Editing a minibinder against a DUF3617 family protein

Our target is a DUF3617 family protein from Alphaproteobacteria.

Target sequence: MTVLGTITRTLGVVATLSAMALLPVLPSYAANEDIFLQCDGEVHSRLLAFTDGQLETEESGPADRRLHIQIRNTKRAVVMDHPSGEVLFGASQCKLSKLKVACEVDDGDKSRQMFISRTSGNAMFEGYSQTSGEKSTLVVESYACIKEDREPLF

Starting minibinder: MFANFLEQIKKILKKFKLSDEEIKEIEKRLEALMKEFKPKANNDDDDGFDVFWAFMEESYDLFEEFFKKR

In silico complex, binder last:
């Protein structure tokens, strides 16, 4: 069957199977390179909110959000807030090592970092942000990360 | 991670309306905490998570106490 055989049916319903000998390599390639982590907030989050340098609010309790982490080629990690889809750390902002994943961004008025233990799956997020004028927040959140069913955690 | 957090806090303190003595005192205490905790994270077979977390908790406790006294 030639490439034109893909045209006749394009293996439409089995299009991803066109050139089966050729394309079966493709699914193996994609699956082999992605690790997906789901991180749920734990009980030790703390938030300090300030207005004009005065502590106005302090909160503690579980972080009420989920983070998704995608690791590609065992080299790059992307950290996203779920369900908003906001990218908290892009691929160039994270370093993977033997025992941990460490991410950081410092843009002057905002900064954040994340630390993920490969041995326990425990993770920590901390951030500073300035909101509307003289208001700012410091936050530290703890997370428990597990791998999705598709790939091992590390 | 220790240095990044400490630098972050020092930047934030400059935005507060604190006296020079107040800034100097809290920065001195934060640096002392870092000097106490950072060497404990130097274990090649450990990721240092628990040590860093303890450092963060003490730093936040210091902040709360300091700003509540004002």

All structures and binding outcomes here are computed predictions, not experimental measurements.

The first candidate carries K15M, and it is favored by the calculation. K15, on the binder's first helix, only grazes target D109 and Y128. Methionine settles against target A49, F50, T51, K135 and S136, and the binder shifts its pose. A flexible, uncharged side chain probably suits this partly nonpolar patch better than lysine. This becomes our working design, the basis for further edits and comparisons.

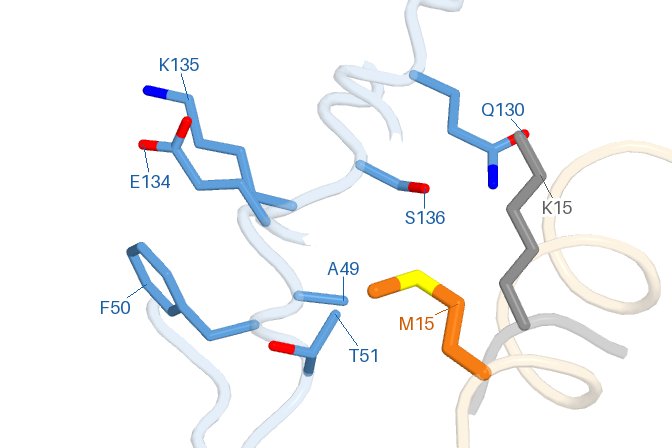
K15M near target A49, F50, T51, K135 and S136, with the old side chain gray, the new one orange and target residues blue. The close-ups each come from a single predicted structure, whose polar contacts are dashed; the description keeps to bonds found in a majority of the models.

Next come F16E and F49Q, which together score far below the working design. Binder F16, in a loop, rests on target A49 and G53; glutamate instead hydrogen-bonds to the G53 backbone. On the binder's third helix, Q49 bonds to the backbone of target N122 and A123 but loses target F115. The new bonds apparently cannot replace the aromatic contacts, though we cannot separate the edits.

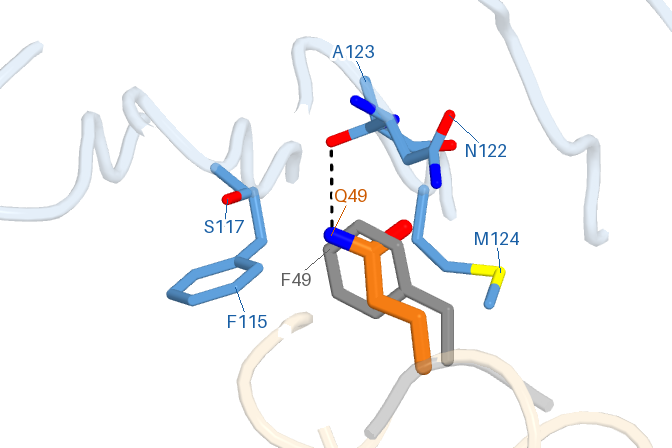
F49Q beside target F115, N122, A123 and M124.

With M1F alone, the modelled interaction gets much weaker. The binder's first residue lies against target F115 and M124, and phenylalanine keeps both while adding Q113 and E126. Elsewhere, though, binder N4 loses its hydrogen bond to target E126, and binder D47 its bond to target N122. The rigid ring may fit only at the expense of other contacts.

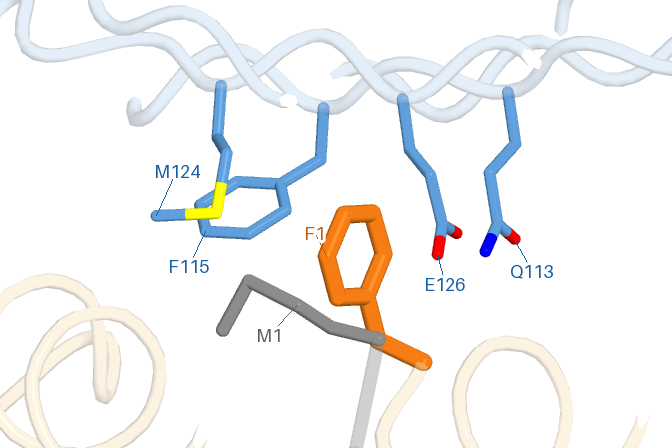
M1F among target Q113, F115, M124 and E126.

Pairing M1F with F49Y comes out far behind in the prediction. Y49 keeps the same target neighbors, and F1 adds a backbone hydrogen bond to target Q113. But binder F5 leaves target V140 and binder I9 leaves target L138, suggesting that the first helix sits less well.

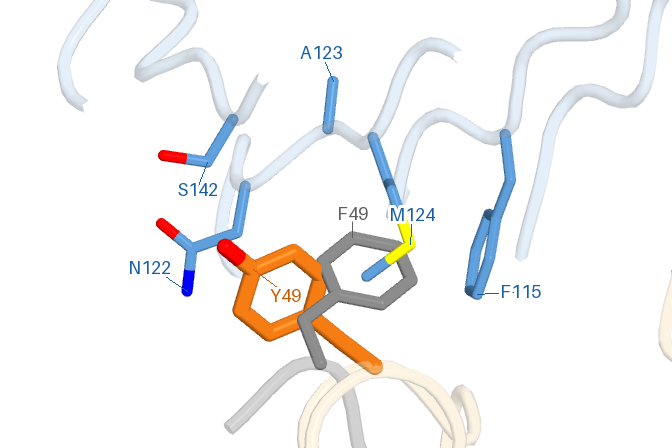
F49Y with target F115, N122, A123, M124 and S142.

The candidate with I12F and E64K is disfavored by the calculation. The ring at binder position 12 reaches target L47, A49, L55 and S136 but gives up L138. On the third helix, lysine still touches target T57 without the hydrogen bond that glutamate makes. Either loss could matter.

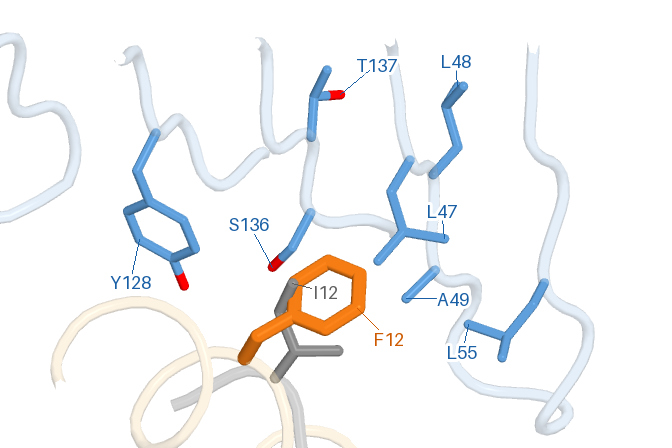
I12F amid target L47, A49, L55, Y128 and S136.

Combining M1F, F5L and F49Y is predicted to destabilize the complex greatly. Binder F5 covers target L138 and V140, whereas the smaller leucine merely brushes Q113 and E126. The pose moves, F1 lacks methionine's contact with target F115, and Y49 no longer meets target M124. The cost plausibly comes from this broad loosening of nonpolar contacts.

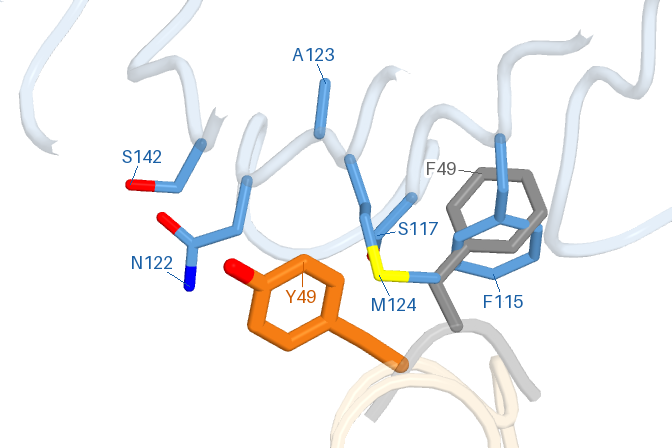
F49Y near target F115, N122, A123 and M124, with the old binder overlaid on the new pose.

Now take M1F, Q8N and Y60L, which score below the working design. Binder N8 forms hydrogen bonds to target S111 and E126, and F1 extends to target A102. On the third helix, L60 trades tyrosine's contacts with target L47 and T57 for R46. The drop is smaller than with M1F alone, but the pose changes, and we cannot say which edit softens it.

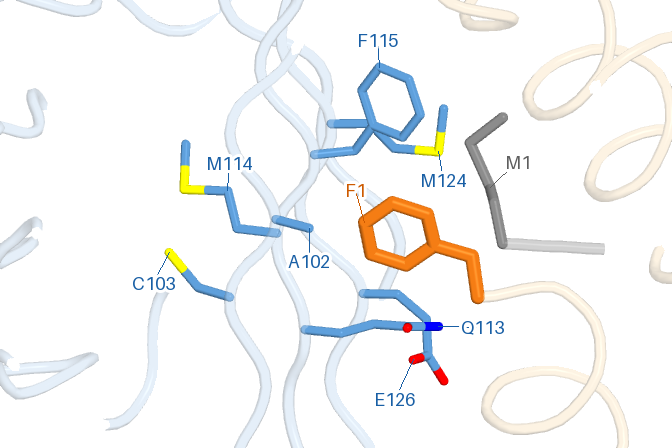
M1F beside target A102, Q113, M114 and F115.

F49Y by itself comes out behind in the prediction. Tyrosine touches target F115, N122, A123 and M124 just as phenylalanine does, so the local contacts do not explain the result. The binder does move, however, and its M1 loses target M124 while its F5 loses target V140.

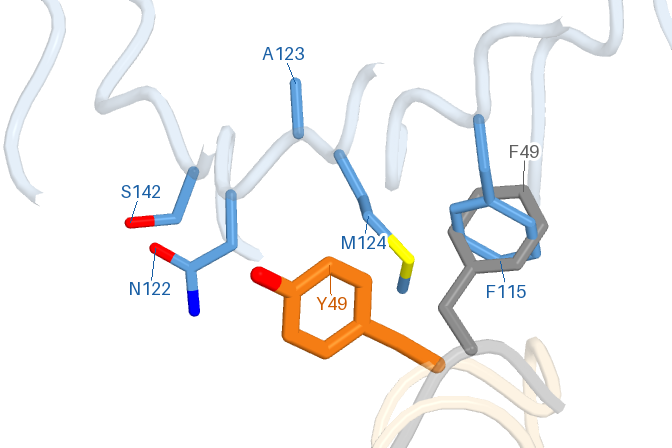
F49Y against target F115, N122, A123 and M124, with the old binder superimposed on the new pose.

With F16A, the modelled interaction gets weaker. Alanine touches target F50 in place of A49 and G53, and the binder's neighboring M15 lets go of target A49, F50 and T51. We see the same loss in the candidate containing F16E, so the ring may help hold M15 in place.

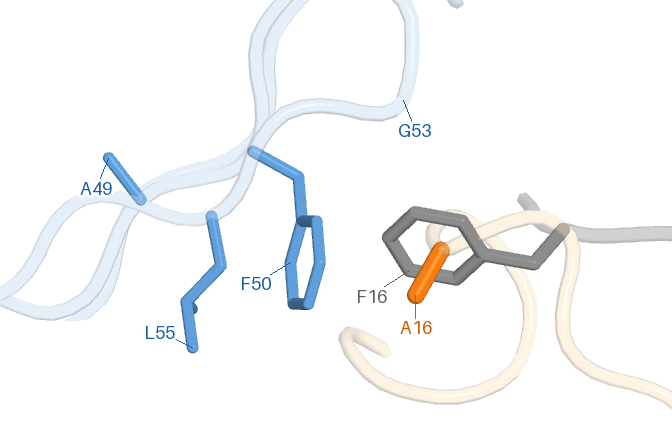
F16A near target A49, F50, G53 and L55.

The next candidate joins D47N with F63L and scores above the working design. Binder D47, in a loop, hydrogen-bonds to target S120 and N122. Asparagine turns to target S117, while binder D46 takes over the former partners. On the third helix, F63 leans on target L55, which leucine scarcely reaches. The rearranged loop bonds might explain the gain, but neither edit is tested alone. Both enter the working design.

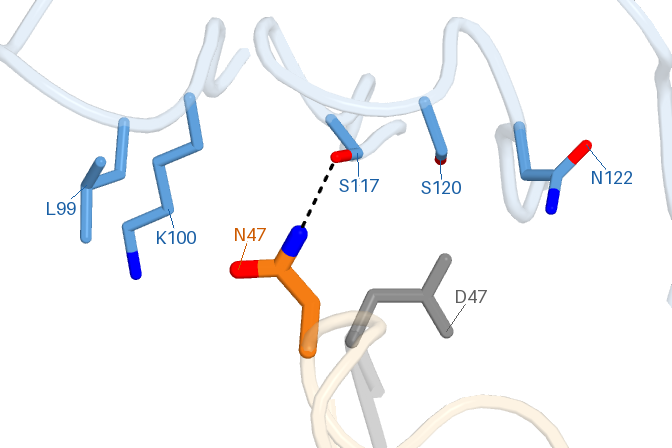
D47N with target S117, S120 and N122.

From there, N4R, Q8N and N47D are together predicted to stabilize the complex. Binder N4 hydrogen-bonds to target Q113 and E126; the longer, positively charged arginine instead makes salt bridges with target E104 and D106. Binder N8 picks up the bond to E126 while staying against target Y128 and L138. The restored D47 reclaims target S120 and N122 from binder D46. Pairing with the acidic patch while keeping E126 bonded is a plausible reason, though the credit belongs to the whole set. This is now the working design.

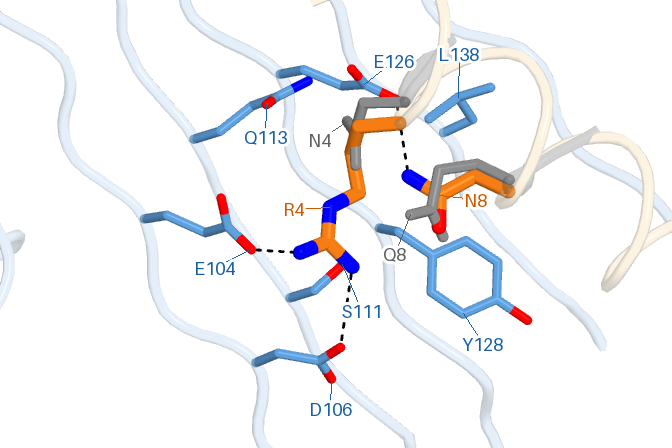
N4R and Q8N facing target E104, D106, Q113, E126 and Y128.

On this background, M1F, F5L and F49Y are strongly disfavored by the calculation. Leucine keeps target E126 and L138 but misses V140. Binder I9 also loses target L138, and binder D47 its bonds to target S120 and N122. The wider reach of F1 does not appear to compensate.

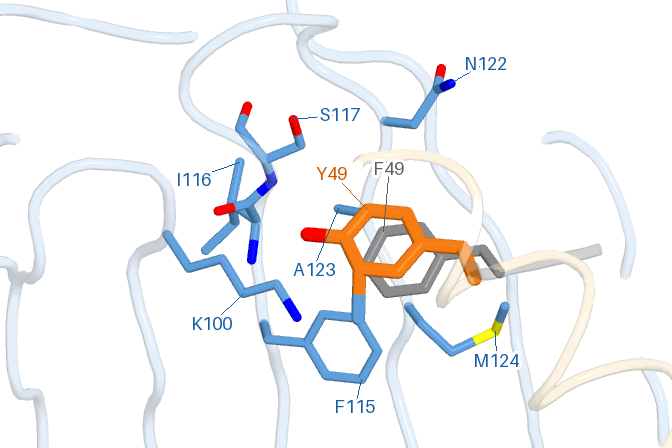
F49Y among target F115, S117, N122, A123 and M124.

With just F5L and F49Y, the candidate scores below the working design. Tyrosine hydrogen-bonds to the backbone of target F115, I116 and S117, yet L5 again falls short of target V140, and binder N8 and I9 both leave target L138. The milder drop suggests that M1F adds its own cost in the previous candidate.

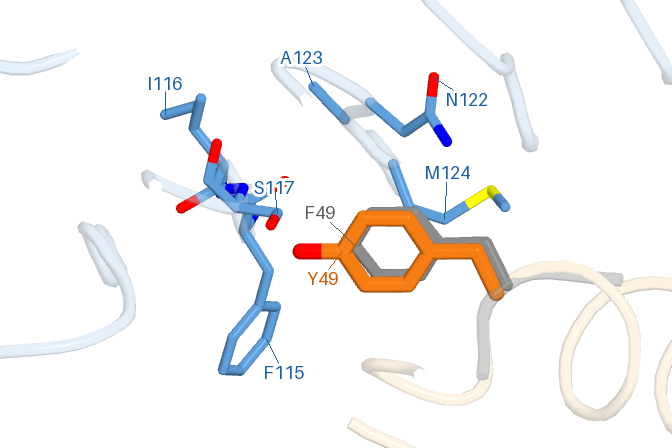
F49Y alongside target F115, I116, S117 and N122.

Applying M1F and F49Y to the working design makes the modelled interaction much weaker. F1 spreads over target Q113, M114 and E126 as well as F115 and M124, and Y49 bonds to the backbone of target S117 and N122. Binder N8 loses target L138, which hardly explains so large a drop.

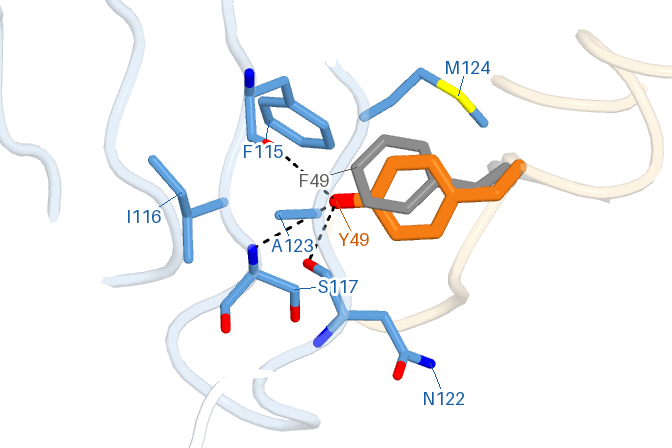
F49Y next to target F115, S117, N122 and M124.

M1F as a single edit to this working design comes out far behind in the prediction. The ring adds target Q113 and E126, while binder D47 loses its bonds to target S120 and N122. Since M1F alone fares poorly on both backgrounds, methionine's flexibility probably matters here.

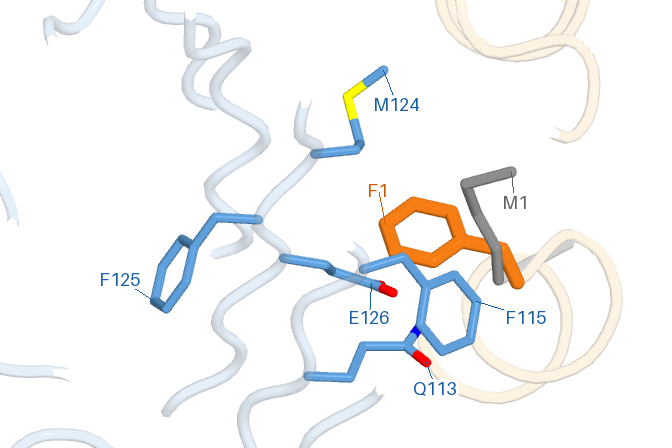
M1F near target Q113, F115, M124, F125 and E126.

The candidate with M1W, F16N and D47Q scores far below the working design. Tryptophan extends to target Q113, M114 and F125, but N16 loses phenylalanine's contact with target L55, and Q47 finds no lasting partner. Binder F5 also slips off target V140. Any of these edits could contribute.

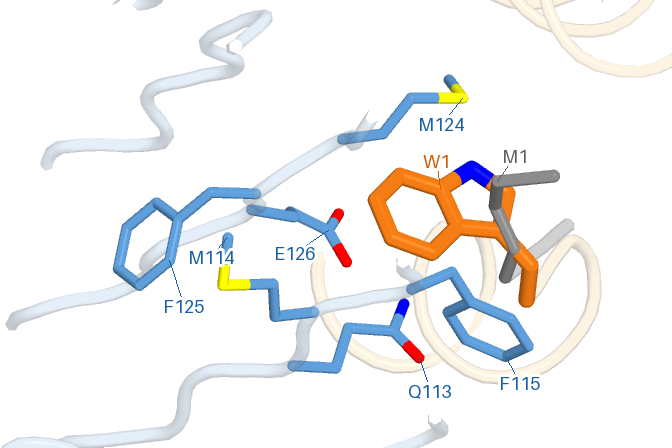
M1W among target Q113, M114, F115, M124 and F125.

The best design overall therefore carries N4R, Q8N, K15M and F63L, with position 47 back at aspartate. It scores far above the starting design, and its interface is predicted with confidence.

Final sequence: MFARFLENIKKILKMFKLSDEEIKEIEKRLEALMKEFKPKANNDDDDGFDVFWAFMEESYDLLEEFFKKR

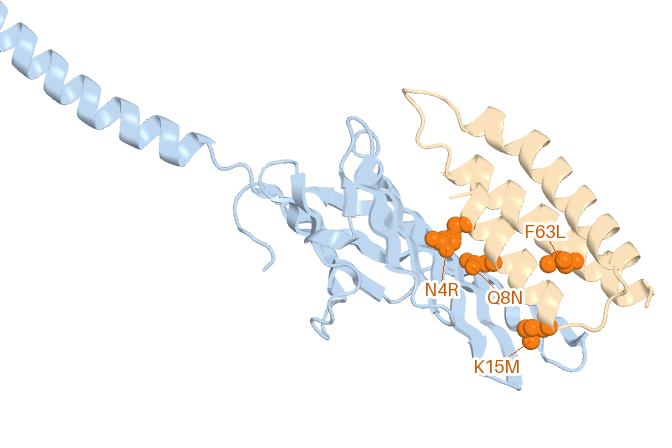
The whole final complex, with the target pale blue, the binder pale orange and side chains that differ from the start as orange spheres.

So what does this target want from a binder? The predictions favor nonpolar side chains laid across its strands. On the first helix, F5, I9 and I12 gather around target L138, and methionine at 15, the only gain traced to a single edit, meets target A49, F50 and T51, with an aromatic F16 beside it. A flexible M1 and the plain ring of F49 share target F115 and M124. Binder F52, W53, M56 and F67 extend the interface, though no edit tests them.

Around that core, the predictions favor matched polar partners, on evidence from combined edits: arginine at 4 for target E104 and D106, asparagine at 8 for target E126, and a loop aspartate for target S120 and N122. Binder Y60 and E64 stay against target T57, and position 63 tolerates leucine.

The predictions disfavor phenylalanine at 1, tyrosine at 49 and alanine at 16. They also disfavor the combinations containing tryptophan at 1, leucine at 5, phenylalanine at 12, or polar replacements at 16 and 49. A side chain that touches more of this target often scores lower, so judge each edit by what happens across the whole modelled interface.